The target was the core-binding domain of the Synechocystis sp. tyrosine recombinase slr0733: NNLSGLNQNILEELLRDKRSPNTRRTYAKALKDFFLTMAGEEPSPDVIAWFLSLDHFQAIAMVLRYRAELLAKDLKPATINVRLAAIKSLVNYAR

The starting design was a helical minibinder of 71 residues: SWSPKLQELYRQLVEQLSKRFPNVSEKDIKPVARNLIKKAGGDEKVTELFLQLIKKGAMKMRFVKKLLAQN

Predicted structure:
């Protein structure tokens, strides 16, 4: 089981699976922002593998802290929900 | 005011950050550790995840500099 290689391809596969170019761009931007915000780097194979290795409760805790960061920026609820949906899609696709 | 566990996590963050970034002074390491706890919202589980990220060597100097700039 090559988690690093699988995790690189999982992001590409997730984005390819989105039928709309606008949805792909939105999800790519959301995932980039999530990893930059919470891990300090763009979604690299190592950081994706680390995040996907988290159990269910750990992943939720990390995402809720990201949500708190977005709320502090006064982003609209709809915008926040779209960004969180992108993260949830990554987790669901990998699991 | 941090719980005893969060104070221990802070100490471990300082230790691991110093180990990972030996050319960064202690006066800069401590604010980074505090800002990680702030980013975690004081949550012990998220703070532990940041500690794990540092121990794995996945945290880059670019992130450290970003956290320092927030002070």
């Amino acid at each position: 089981n090559n988690l690093s290689g699988l995790n690189q391809n999982i992001l590409e596969e997730l984005l390819r699976d989105k039928r709309s170019p606008n949805t792909r761009r939105t999800y790519a931007k959301a995932l980039k922002d999530f990893f930059l915000t919470m891990a300090g780097e763009e979604p690299s194979p190592d950081v994706i593998a680390w995040f996907l290795s988290l159990d269910h409760f750990q992943a939720i805790a990390m995402v809720l802290r990201y949500r708190a960061e977005l709320l502090a920026k006064d982003l609209k609820p709809a915008t926040i929900n779209v960004r969180l949906a992108a993260i949830k899609s990554l987790v669901n696709y990998a699991r | 005011s941090w719980s005893p566990k969060l104070q221990e996590l802070y100490r471990q963050l300082v230790e691991q950050l110093s180990k990972r970034f030996p050319n960064v002074s202690e006066k800069d390491i401590k604010p980074v550790a505090r800002n990680l706890i702030k980013k975690a919202g004081g949550d012990e589980k998220v703070t532990e995840l940041f500690l794990q990220l540092i121990k794995k060597g996945a945290m880059k100097m670019r992130f450290v500099k970003k956290l320092l700039a927030q002070n």

The site on the target was mostly helical. Met38, Trp50, Leu54, Phe57, Ala61 and Met62 offered nonpolar surface, while Glu41, Asp46, Gln58, Arg65 and Glu69 offered charges and hydrogen bonds. Every structure and every gain or loss in binding described here was computed, and none was checked by experiment.

The first candidate, Lys45Leu, had lower predicted affinity than the start. It replaced a positive charge on the binder's third helix with a nonpolar side chain. Neither design could be placed reliably on the target, so no contact explained the difference.

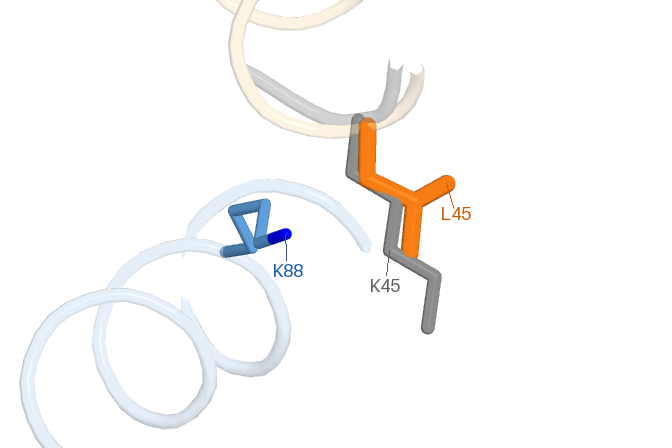
Lys45Leu near target Lys88, with the old binder laid onto the new pose, the old side chain gray, the new one orange and the target's residues blue. Throughout, dashed lines are the polar contacts of just the one model drawn; the text follows the consensus of the predictions, so the two can differ.

Val46Arg, one position along, also lowered predicted affinity. A compact hydrophobic residue became long and charged, which may have cost useful nonpolar surface, but the binding mode remained uncertain.

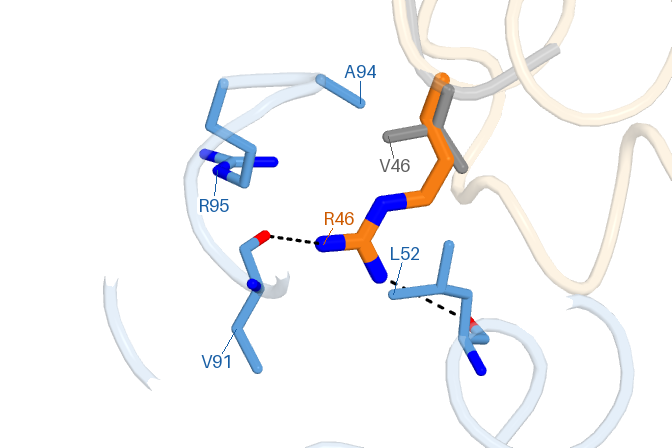
Val46Arg with target Leu52, Val91, Ala94 and Arg95, the old binder overlaid on the new pose.

With Leu53Glu, predicted affinity was again lower than for the start. This put a carboxylate in place of another hydrophobic side chain on helix 3, with no dependable pose to show what it faced.

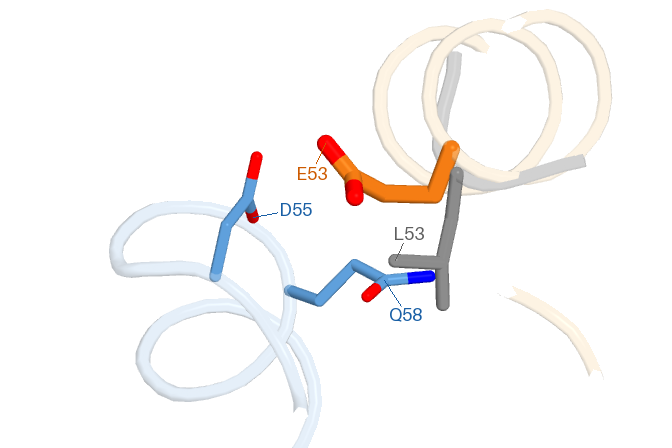
Leu53Glu beside target Asp55 and Gln58, the old binder overlaid on the new pose.

Ala40Val, in the binder's second helix, reduced predicted affinity. Valine branches close to the backbone and generally suits helices less well than alanine, a possible cause that the unsettled complex could not confirm.

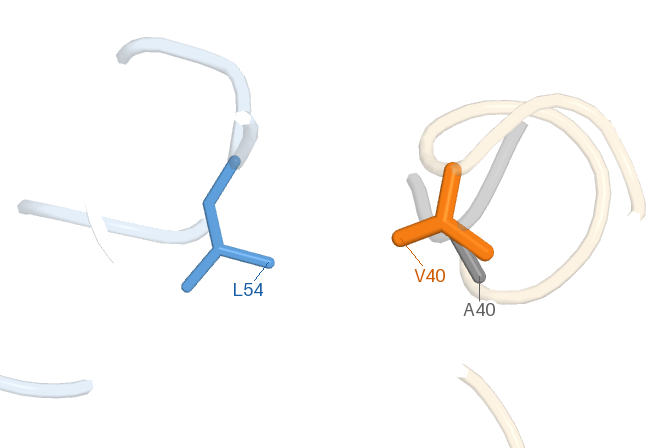
Ala40Val near target Leu54, the old binder superposed on the new pose.

The pair Gln52Glu + Leu53Pro gave lower predicted affinity, still without a defined interface. Proline lacks the amide hydrogen that a helix needs and might have distorted helix 3, although its effect could not be separated from that of the added charge.

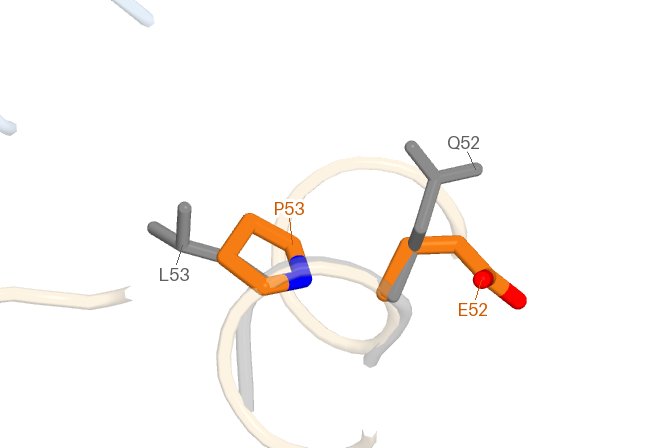
Gln52Glu + Leu53Pro, with the old binder superposed on the new pose and no target residue close enough to draw.

Leu49Phe + Phe63Tyr likewise came out lower in predicted affinity. One mutation enlarged a nonpolar side chain on helix 3, and the other added a hydroxyl on helix 4. The placement was too uncertain to blame either.

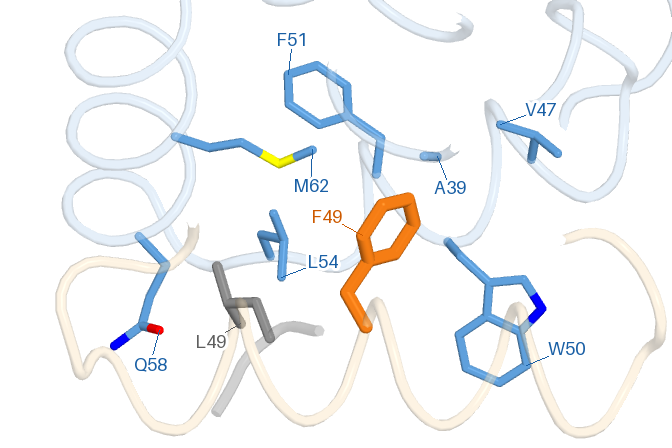
Leu49Phe among target residues including Trp50, Leu54, Gln58 and Met62.

For Val46Met + Phe63Thr, predicted affinity fell below that of the start. The binder gained a longer, flexible side chain at 46 and traded an aromatic ring for a small polar group at 63, but there were no trustworthy contacts to interpret.

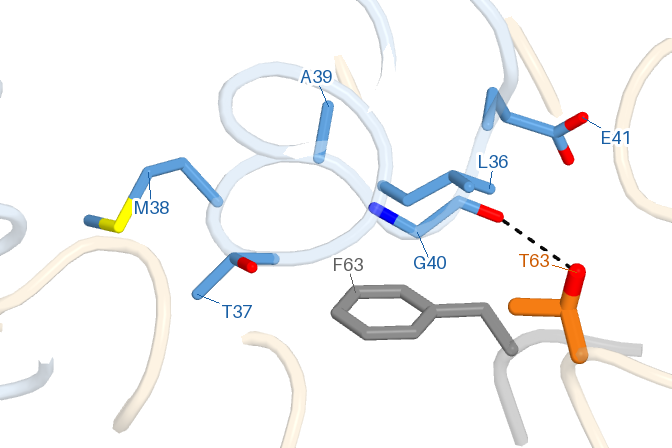
Phe63Thr beside the target stretch from Leu36 to Glu41.

Gln52Phe lowered predicted affinity as well, leaving the start as the best design so far. Exchanging an amide for an aromatic ring on helix 3 did not settle the binder onto the target.

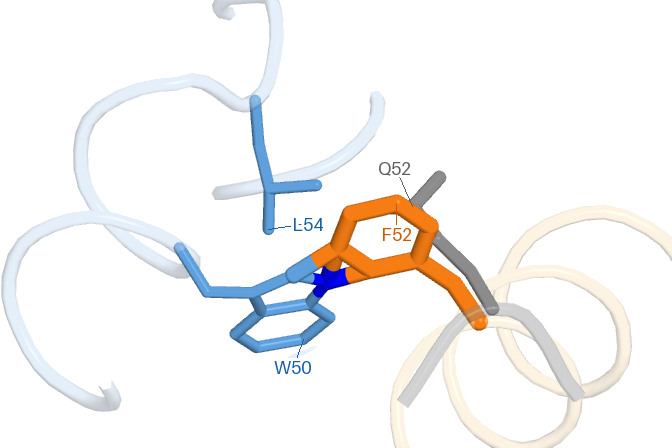
Gln52Phe with target Trp50 and Leu54.

Phe50Tyr made predicted affinity far higher, and the complex now took on a well-defined arrangement. From helix 3, the tyrosine rested against target Met38 and Met62 and hydrogen-bonded to the backbone of Met38. Methionines mold well around aromatic rings, but phenylalanine already had the ring, so the added hydroxyl probably supplied the directional bond that fixed the orientation. This candidate became the best design so far.

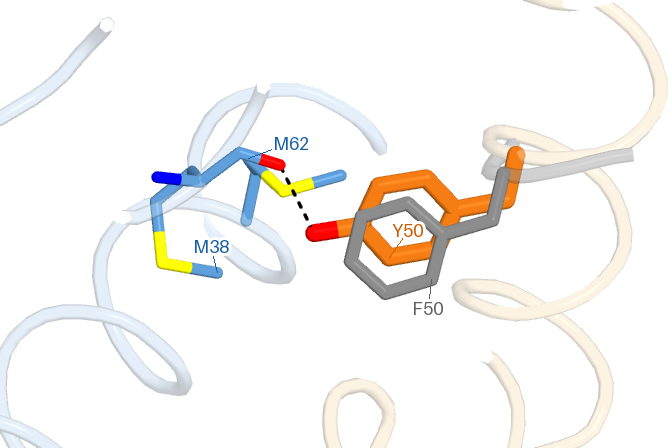
Phe50Tyr with target Met38 and Met62.

On that background, Val46Tyr + Leu53Phe gave far lower predicted affinity. Binder Val46 had nestled against target Ala61, Met62 and Arg65, and binder Leu53 had lain on target Trp50. With both enlarged to aromatics, the defined pose was lost. Crowding was a plausible cause, although the pair alone did not show where.

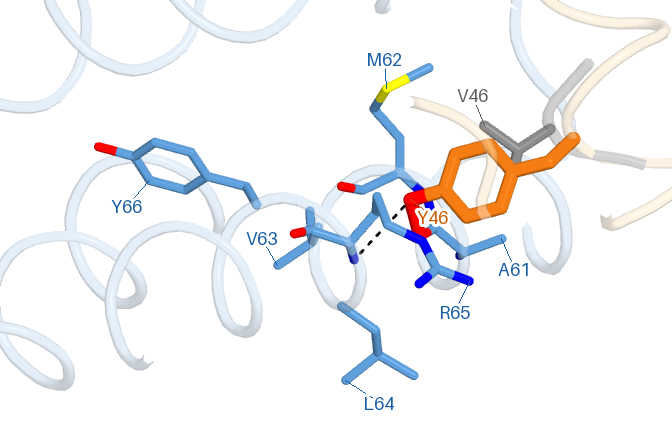
Val46Tyr beside the target stretch from Ala61 to Tyr66.

Pro31Lys + Lys45Leu raised predicted affinity, and both mutations were carried forward with Tyr50. Binder Lys45 had made no lasting contact, whereas the leucine leaned on target Gln58. Binder position 31 had no stable partner on the target before or after, though removing proline may have steadied helix 2. Lys45Leu alone had been unfavorable in the starting design, so leucine perhaps helped only once Tyr50 had seated the binder, or the gain may have depended on Pro31Lys.

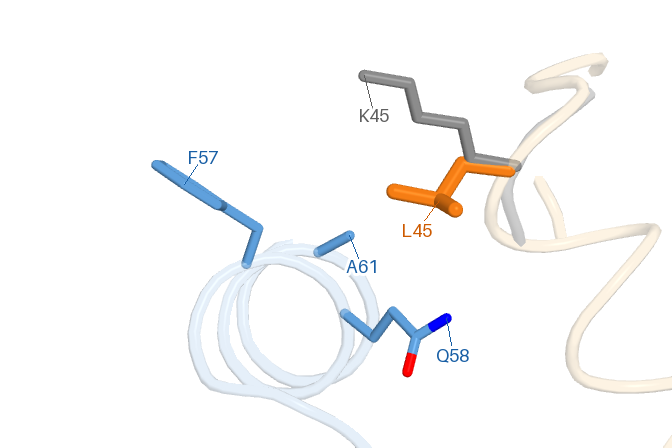
Lys45Leu with target Phe57, Gln58 and Ala61.

Val46Tyr, now on its own, left predicted affinity far lower than that of the best design so far. The valine's fit against target Ala61, Met62 and Arg65 gave way to an uncertain pose. Tyrosine here was therefore enough to disrupt the modelled complex, probably because the helices lay too close to admit a ring.

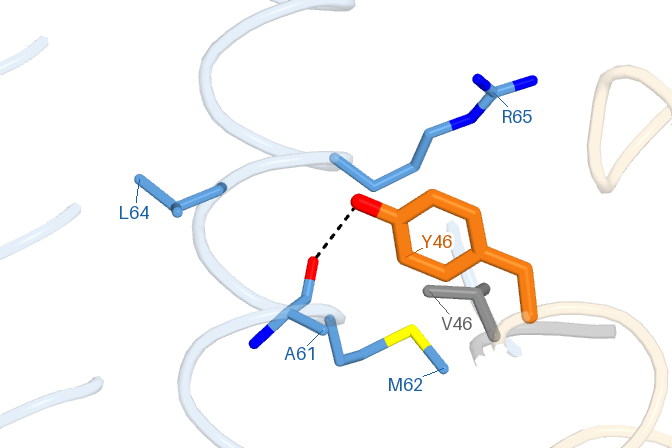
Val46Tyr with target Ala61, Met62, Leu64 and Arg65.

With Leu45Phe + Lys56Met, predicted affinity dropped sharply. Binder Leu45 had touched target Gln58, and binder Lys56 had lain against target Trp50, but the mutant could no longer be placed reliably. Phenylalanine may have been too bulky, or methionine may have lacked lysine's cationic attraction to the indole ring; the two effects were not separated.

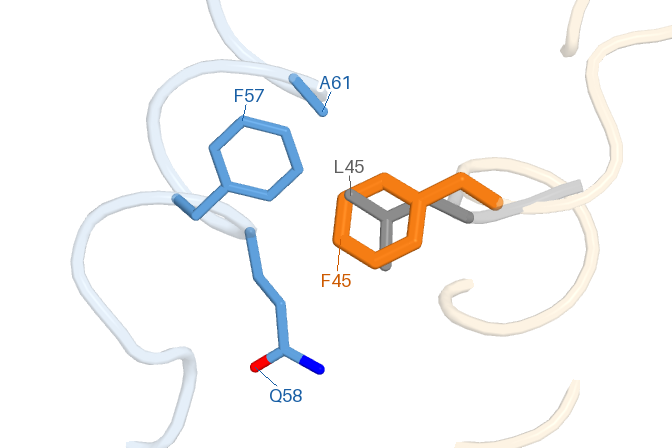
Leu45Phe with target Phe57, Gln58 and Ala61.

Leu53Met left predicted affinity essentially unchanged and was not kept. Methionine preserved leucine's contact with target Trp50 and also reached target Ala39. Binder Lys56 exchanged its packing against target Trp50 for a hydrogen bond to target Ser53, and binder Ala58 shifted from target Asp46 to Trp50. Binder Lys60 gained packing with target Asp46, while binder Leu45 lost its contact with target Gln58. These gains and losses apparently cancelled.

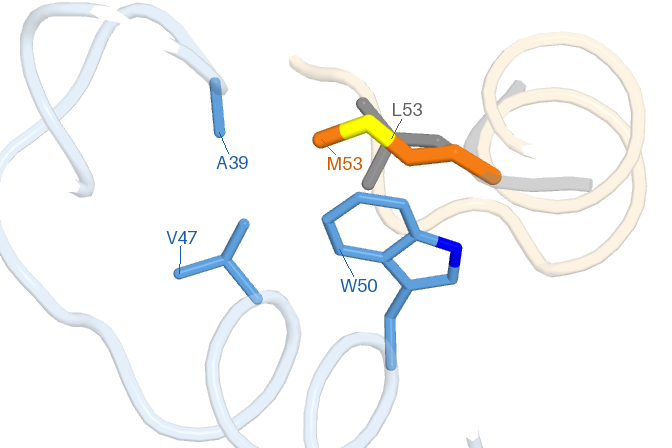
Leu53Met with target Ala39, Val47 and Trp50.

Gly41Tyr, in the loop between binder helices 2 and 3, gave much lower predicted affinity. Glycine had only grazed target Arg65, whereas tyrosine lay across target Arg65, Ala68 and Glu69, and binder Asp43 gained packing and a salt bridge with that arginine. However, the backbone of binder Lys39 lost its hydrogen bond to the same residue. That bond, or a loop conformation that glycine adopts easily, may have been worth more than the added contacts.

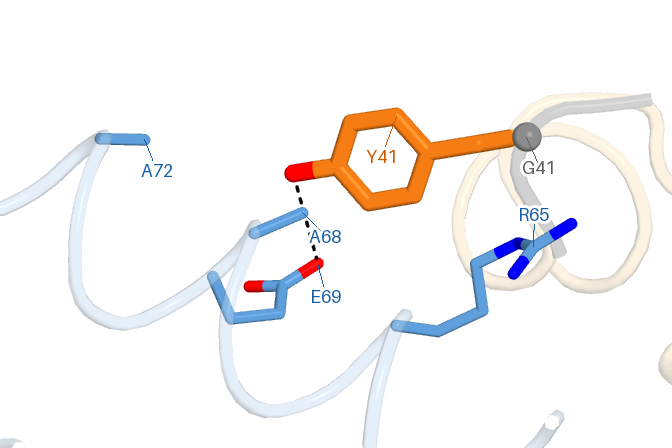
Gly41Tyr with target Arg65, Ala68, Glu69 and Ala72.

Leu49Ala, on helix 3, gave higher predicted affinity and was kept. Leucine had touched target Leu54, Gln58 and Met62; alanine retained the Leu54 contact and the hydrogen bond between its own backbone and target Trp50. Elsewhere, binder Glu48 gained a hydrogen bond to target Gln58, and target Met38 gained contact with binder Lys39 while losing it with binder Phe63. The smaller side chain may have let its neighbors settle more favorably.

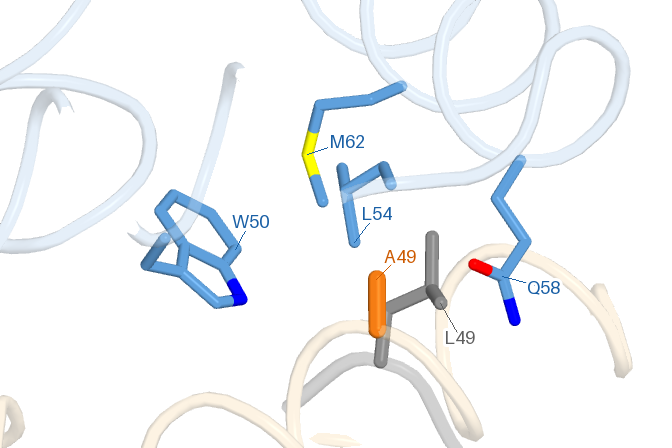
Leu49Ala with target Trp50, Leu54, Gln58 and Met62.

The best design overall, with far higher predicted affinity than the start and a confidently modelled interface, carried Pro31Lys + Lys45Leu + Leu49Ala + Phe50Tyr: SWSPKLQELYRQLVEQLSKRFPNVSEKDIKKVARNLIKKAGGDELVTEAYLQLIKKGAMKMRFVKKLLAQN

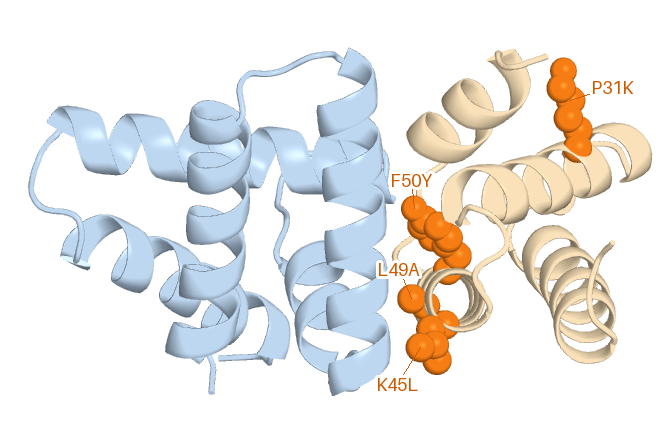
The whole final complex, with the target pale blue, the binder pale orange and the side chains that differ from the start as orange spheres.

Against this target, the predictions favored a binder whose third helix fitted closely over the nonpolar surface. The clearest preference was for tyrosine at binder position 50, lying against target Met38 and Met62 and bonding to the Met38 backbone. Around it they favored modest hydrophobic side chains: valine at 46 against target Ala61, Met62 and Arg65, alanine at 49 against target Leu54, and leucine or methionine at 53 on target Trp50. Binder Leu45 fitted against target Phe57, Gln58 and Ala61, although its benefit was never isolated.

Mostly polar contacts completed the modelled interface. Binder Lys39 formed a salt bridge with target Glu69 and bonded to the backbone of target Thr37, while the backbones of binder Lys39 and Ala40 held target Arg65. Binder Glu48, Lys56 and Lys60 engaged target Gln58, Trp50 and Asp46, respectively. On helix 4, binder Phe63 covered target Ala39 and Gly40, and binder Lys66 bonded to the backbone of target Leu36. Most of these were not tested individually.

The predictions disfavored large or charged replacements at binder position 46, an acid at 53, and tyrosine in place of the loop glycine at 41. On the whole, they rewarded a snug fit and a well-placed hydrogen bond more than added bulk.